The antibody Fv described here covered a mostly helical surface of a bacterial DNA methyltransferase, along with a short strand near the target's N terminus and several adjoining loops. All structures and outcomes came from computation, and none was measured.

Target sequence: MAVIQLSPFSKKVIETILKIPKGKVATYKQIAELAGKPQGARGVSWILHSCSTTYKLPWHRVLNSQGRISFEVESRNYREQKKKLEKEGVEFSADGKLDLLKFQWSKRPAKSKSQASKPKMFS

Starting design: VH: QVQLVQSGAEVKKPGSSVKVSCKASGYTFTDYGMNWVRQAPGQGLEYLGIIIPEDNLINYNEKFKGRVTITADKSTSTAYMELSSLRSEDTAVYYCARAERDERAGSYSMDVWGQGTMVTVSS VL: DVVMTQSPLSLPVTLGQPASISCRSSQSLHSGWSSTFVYWFQQRPGQSPRRLIYQNSKLSSGVPDRFSGSGSGTDFTLKISRVEAEDVGVYYCMQELNGRATFGQGTKLEIK

Modelled complex:
Amino acid sequence: MAVIQLSPFSKKVIETILKIPKGKVATYKQIAELAGKPQGARGVSWILHSCSTTYKLPWHRVLNSQGRISFEVESRNYREQKKKLEKEGVEFSADGKLDLLKFQWSKRPAKSKSQASKPKMFS
Amino acid sequence: QVQLVQSGAEVKKPGSSVKVSCKASGYTFTDYGMNWVRQAPGQGLEYLGIIIPEDNLINYNEKFKGRVTITADKSTSTAYMELSSLRSEDTAVYYCARAERDERAGSYSMDVWGQGTMVTVSS
Amino acid sequence: DVVMTQSPLSLPVTLGQPASISCRSSQSLHSGWSSTFVYWFQQRPGQSPRRLIYQNSKLSSGVPDRFSGSGSGTDFTLKISRVEAEDVGVYYCMQELNGRATFGQGTKLEIK
């Protein structure tokens, strides 16, 4: 078996992906932000590649900020991801785009509320 | 130009360790991964593992069970591979190879290779 | 672990003639996210490996279009339409299913 060493960021990415609800999607950028690294979208891709089977990630629920599946349209992976999402009730337009306003997971970075900003108490 | 420049040849005794460096230039180091591959004389290529420096994600070939340590120094754009408890069978050319940044191609594409470092283990 | 088996292991070819190298995986290279990616590398005598093909069939930059790759499932092929003297070397296929890269044994291409 491959030996995978996970940073705190990588662990949080895995945890975040596992929480994406059935019938919803998340973008690479959204997952990176939720995991504490707003510029870490590339790290999400690396984790999907390396960790999806080991951690049984619902990888089909992750796509790009354009609302599109990142695999090439004619590929087996594209068809598999699209089919899995459609079975979960996600709808694609004829040109292969989904409506992120309707289907994107609404989870926001939780820590920005309690840690990241100094409170401005009322006057 | 993208370059991977490795440290020089080493002659080691059985039971010791070797640490090979791979200095990257011509690209943003933290945007890519770094693979390590070796080739014993007259033999094929053997995969050792990968590091994703931005996320400190490290994936090892389990064949080397705790003998391989892969690290990176982001400030010097340098990846390292250390192999401990050396045996004569570890005599090989050790290569670093960049993992191409391609959202769809997978993390391990090895688009650019270093010149190789000969490590000779002899009593 | 996925075993990649190359055939033939030695390939003598007449200059100007086509060459074909087969690579077979011990299991389907499909895992959802990390699908069916086979890579081909060329190693000329005394040199580092050079990537020729990625994602089964895509030609790497600077590689002549006489090289092509194809295949799916468990069977993959590298073709050289017209072998040139500079093509002498060892060719390796590689897969990366589930983040576990493995190489074929290599095929030594020689000019008759």

Numbering is sequential along each chain. Binder residues are marked heavy or light, and all others belong to the target. Each mutant was made from, and compared with, the best design so far, called the parent.

## Mutant 1

Heavy Tyr32 to Thr, heavy Asn59 to Asp and light Trp33 to Met gave far poorer predicted binding. No reliable pose emerged. The two heavy residues had made little contact, whereas light Trp33 had lain against Tyr28, Leu48, His49, Trp59 and Phe71, making the loss of its ring a plausible cause.

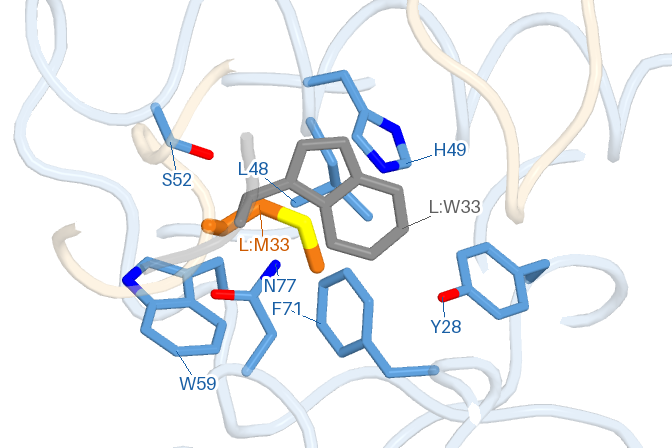
Light Trp33 to Met, with the old side chain gray, the new one orange, and target residues including Leu48, Trp59 and Phe71 blue. The close-ups each come from a single predicted structure, whose polar contacts are dashed; only those that persist from model to model count as bonds in the text.

## Mutant 2

With heavy Ile58 to Asp, heavy Tyr108 to Asn and light Gly32 to Arg, the Fv was expected to bind far less avidly than the parent. The old residues had touched Gln5, the His49–Ser50 pair and Asn77, respectively. The mutant could not be placed confidently, so the cause stayed unclear.

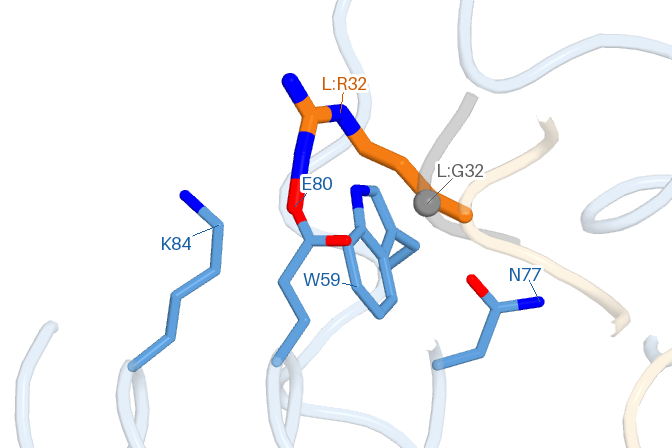
Light Gly32 to Arg near Trp59, Asn77 and Glu80.

## Mutant 3

The predicted affinity conferred by heavy Ile52 to Pro, light Trp33 to Phe and light Arg100 to Leu roughly equalled the parent's. Light Phe33 kept most of the tryptophan's partners, suggesting that a smaller ring could serve. Heavy Pro52 still met Trp46, and light Leu100 reached Met1 as well as Ala2.

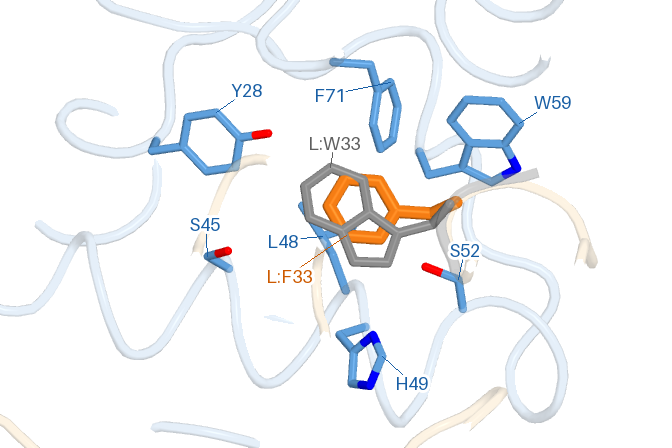
Light Trp33 to Phe beside Leu48, His49, Trp59 and Phe71.

## Mutant 4

When heavy Ile58 to Leu, light Gly99 to Leu and light Arg100 to Lys were modeled, the complex was about as stable as before. Heavy Leu58 preserved the backbone pairing with Gln5. Light Leu99 added packing against Trp46, His49 and Ser50, perhaps offset by lost contacts with Ala2 and Thr53.

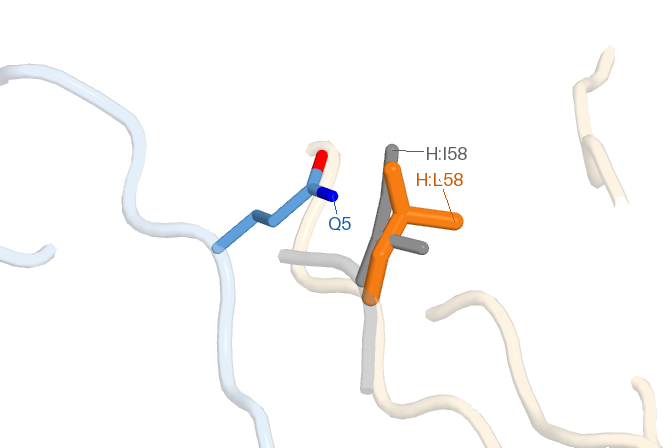
Heavy Ile58 to Leu beside Gln5.

## Mutant 5

Predictions for heavy Asp55 to Gly, heavy Ser107 to Trp and light Gly32 to His suggested essentially unchanged binding. Heavy Trp107 lay along the helix from Arg42 to His49, and light His32 reached Trp59 and Glu80. These gains may have been cancelled as heavy position 55 lost its Phe9 packing and Lys37 salt bridge.

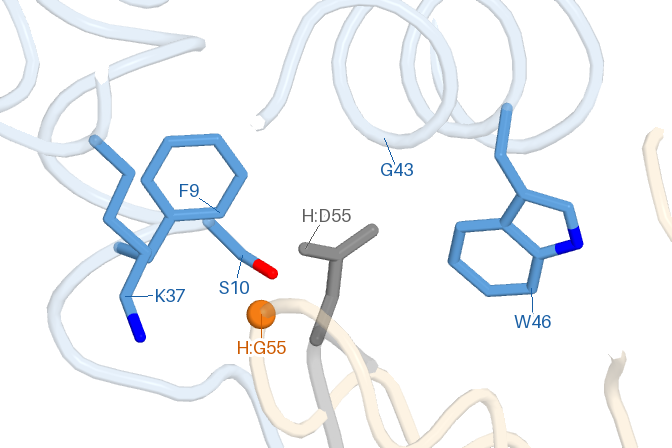
Heavy Asp55 to Gly near Phe9 and Lys37.

## Mutant 6

An Fv carrying heavy Arg104 to Tyr, light Glu96 to His and light Gly99 to Thr was predicted to bind much more weakly. In the parent, heavy Arg104 had hydrogen-bonded to the Ser70 backbone, and light Glu96 to His49. Disrupting either bond might have mattered, but the new pose was too uncertain to tell.

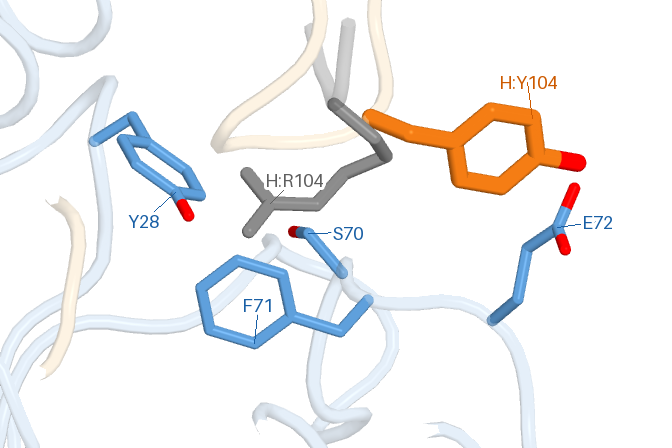
Heavy Arg104 to Tyr near Ser70, Phe71 and Glu72.

## Mutant 7

With heavy Tyr32 to Ile, heavy Glu54 to Asp and heavy Arg101 to Asp, computed affinity trailed the parent's. Heavy Glu54 had formed a salt bridge with Lys37, and heavy Arg101 had rested against the like-charged Arg42. Reversing that charge could have eased repulsion while sacrificing packing, though no dependable pose was available to check.

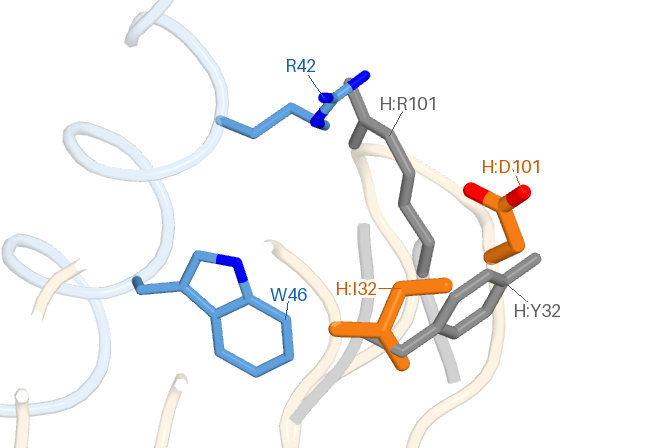
Heavy Arg101 to Asp and heavy Tyr32 to Ile, laid onto the parent's pose near Arg42 and Trp46.

## Mutant 8

Heavy Ile58 to Phe left the modeled stability of the complex about the same. The ring still leaned on Gln5, although the backbone hydrogen bond was gone. This position apparently accepted several hydrophobic shapes.

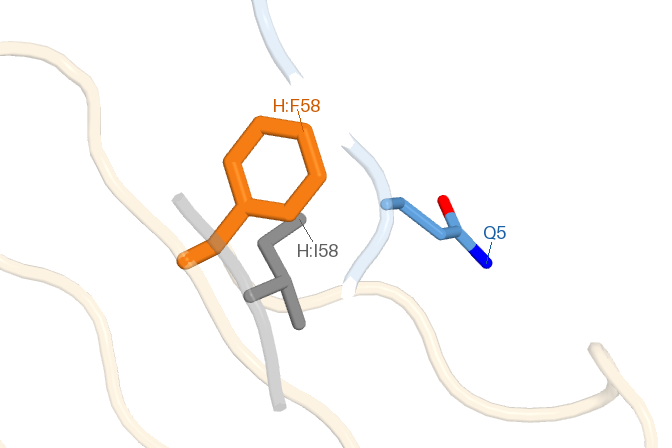
Heavy Ile58 to Phe beside Gln5.

## Mutant 9

Modeling heavy Asp55 to Val, heavy Glu103 to Arg and heavy Tyr108 to Ile suggested far better binding. Heavy Val55 gave up the Lys37 salt bridge and settled against Phe9, Gly43 and Ile47, with backbone hydrogen bonds to Ser7 and Ser10. That nonpolar patch probably suited valine better than aspartate, which is costly to bury.

Nearby, heavy Leu57 gained contact with Ile4 and Leu6. Heavy Arg103 reached Tyr28 and Ser45, while heavy Ile108 lost the tyrosine's contacts. No change was tested alone, and all three were carried forward.

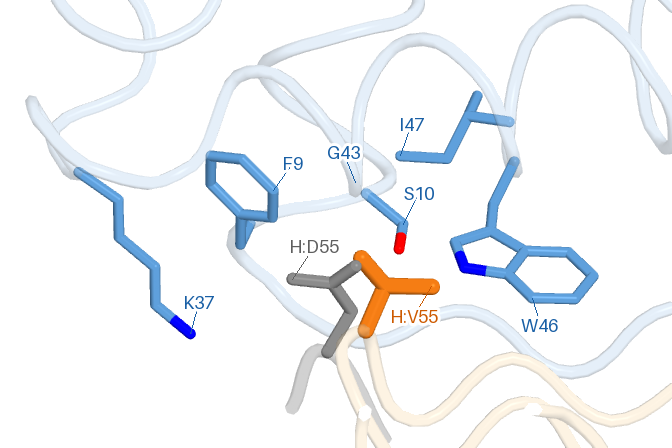
Heavy Asp55 to Val among Phe9, Gly43 and Ile47.

## Mutant 10

With heavy Ile52 to Pro alone, the Fv was expected to bind far less avidly than its new parent. Contact with Trp46 survived, but heavy Val55 lost its backbone bonds to Ser7 and Ser10. Proline had been tolerated in mutant 3, so its rigidity may have conflicted specifically with the loop's new fit, or the companion changes there may have masked its cost.

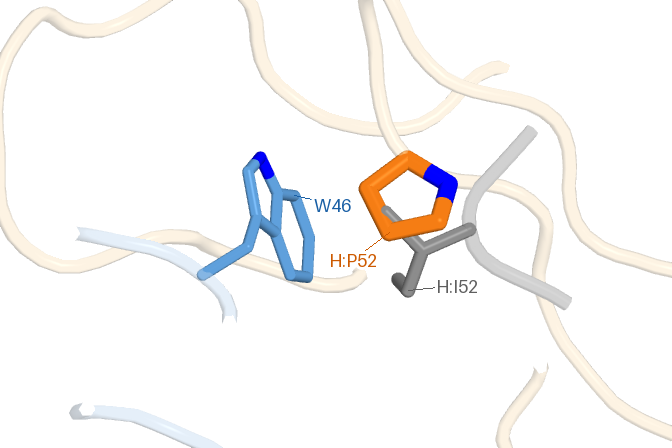
Heavy Ile52 to Pro beside Trp46.

## Mutant 11

The predicted affinity from heavy Glu54 to Ser, heavy Arg101 to Leu and heavy Arg103 to Ser exceeded the parent's. Heavy Leu101 covered Ser45 and Trp46 without placing a positive charge beside Arg42. That relief may have outweighed the lost salt bridges to Arg42 and the slight contact made by both serines. This mutant became the parent.

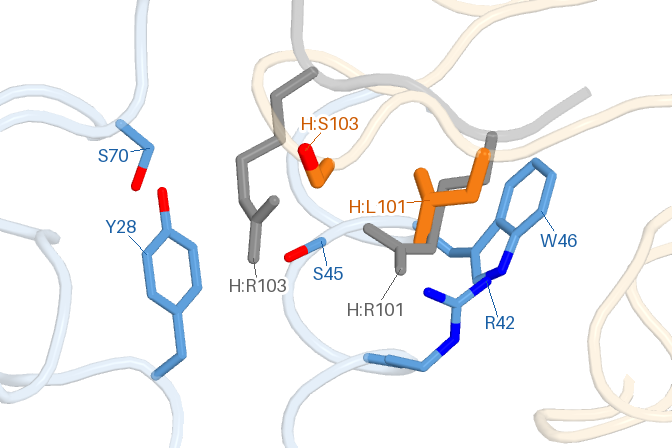
Heavy Arg101 to Leu and heavy Arg103 to Ser near Arg42, Ser45, Trp46 and Ser70.

## Mutant 12

When heavy Gly106 to Asn was modeled, the complex was stabilized. The glycine had only grazed His49, and the asparagine found no consistent partner, so direct contacts did not explain the gain. Heavy Leu101 newly reached His49, hinting at a shift in the loop. The change was kept.

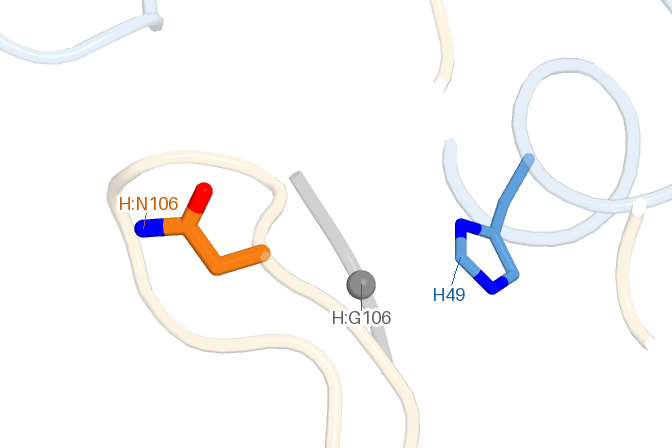
Heavy Gly106 to Asn near His49.

## Mutant 13

Predictions for heavy Val55 to Tyr, light Trp33 to Phe and light Ser35 to Gln pointed to far poorer binding. Light Phe33 retained the old contacts, and light Gln35 packed against Phe71 and Asn77. Heavy Tyr55 extended to Gly40 and Arg42 but lost the Ser10 bond, while heavy Leu57 left Ile4, Leu6 and Ser50. The bulky tyrosine may have unseated that loop.

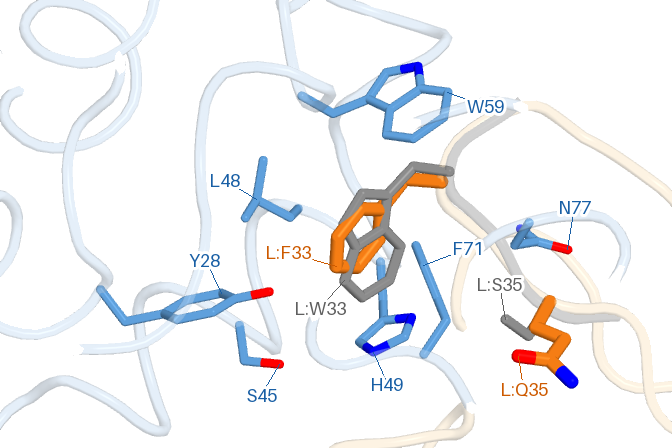
Light Trp33 to Phe and light Ser35 to Gln near Trp59, Phe71 and Asn77.

## Mutant 14

With heavy Ser103 to Arg, the Fv was expected to bind about as avidly as the parent. Either residue merely brushed Ser70. This reversal suggested that mutant 11 owed its gain to one or both of its other changes.

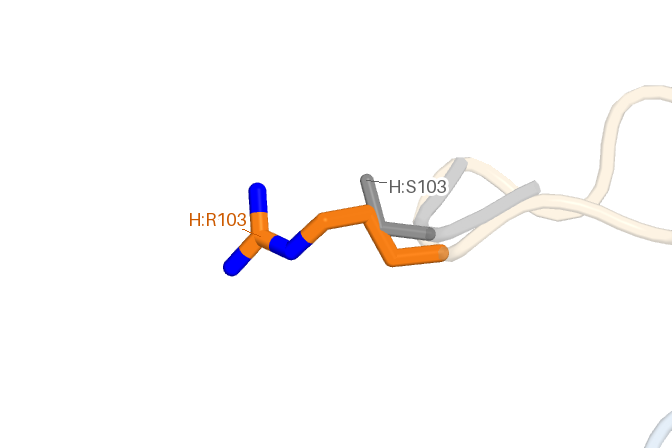
Heavy Ser103 to Arg, with no target residue near enough to draw.

## Mutant 15

The computed affinity conferred by heavy Leu101 to Phe, light Trp33 to His and light Ser35 to Ala surpassed the parent's. Heavy Phe101 kept the leucine's packing and added a backbone hydrogen bond to Arg42. Light His33 exchanged contact with His49 for Ser52, and its polar ring bonded to the Leu48 backbone. Light Ala35, like the serine, scarcely met Asn77. Either new bond could have helped, and all three changes were kept.

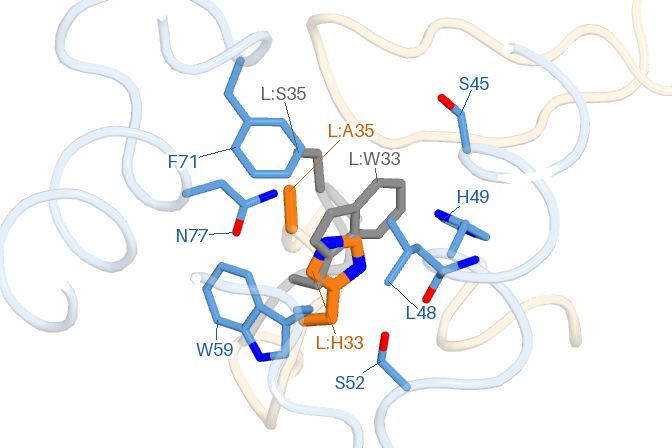
Light Trp33 to His and light Ser35 to Ala near Leu48, Ser52, Trp59 and Asn77.

## The resulting design

Mutant 15 was the best overall, with a confidently modeled interface and far better predicted binding than the start.

Final design: VH: QVQLVQSGAEVKKPGSSVKVSCKASGYTFTDYGMNWVRQAPGQGLEYLGIIIPSVNLINYNEKFKGRVTITADKSTSTAYMELSSLRSEDTAVYYCARAEFDSRANSISMDVWGQGTMVTVSS VL: DVVMTQSPLSLPVTLGQPASISCRSSQSLHSGHSATFVYWFQQRPGQSPRRLIYQNSKLSSGVPDRFSGSGSGTDFTLKISRVEAEDVGVYYCMQELNGRATFGQGTKLEIK

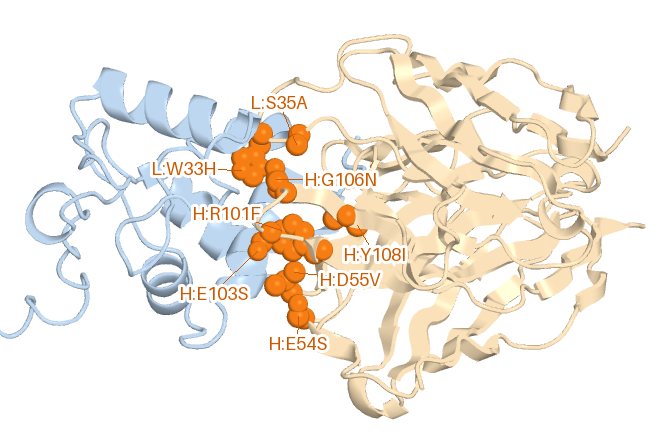
The final complex, with the target pale blue, the binder pale orange and side chains that differ from the start as orange spheres.

The predictions favored a compact hydrophobic residue at heavy 55, facing Phe9 and Ile47, with heavy Leu57 packed alongside and the backbones of heavy 58 and 60 paired with Gln5 and Val3. They preferred designs with leucine or phenylalanine at heavy 101, over Trp46, and an aromatic ring at light 33, among Leu48, Trp59 and Phe71. Asparagine was favored at heavy 106, and in the final model it joined light Glu96 in hydrogen-bonding to His49.

They disfavored proline at heavy 52 once heavy Val55 was present. Tyrosine at heavy 55, aspartate at heavy 101 and methionine at light 33 also looked worth avoiding, although each was tried only alongside other changes. Overall, the predictions favored snug nonpolar packing and backbone hydrogen bonds over salt bridges to Lys37 and Arg42.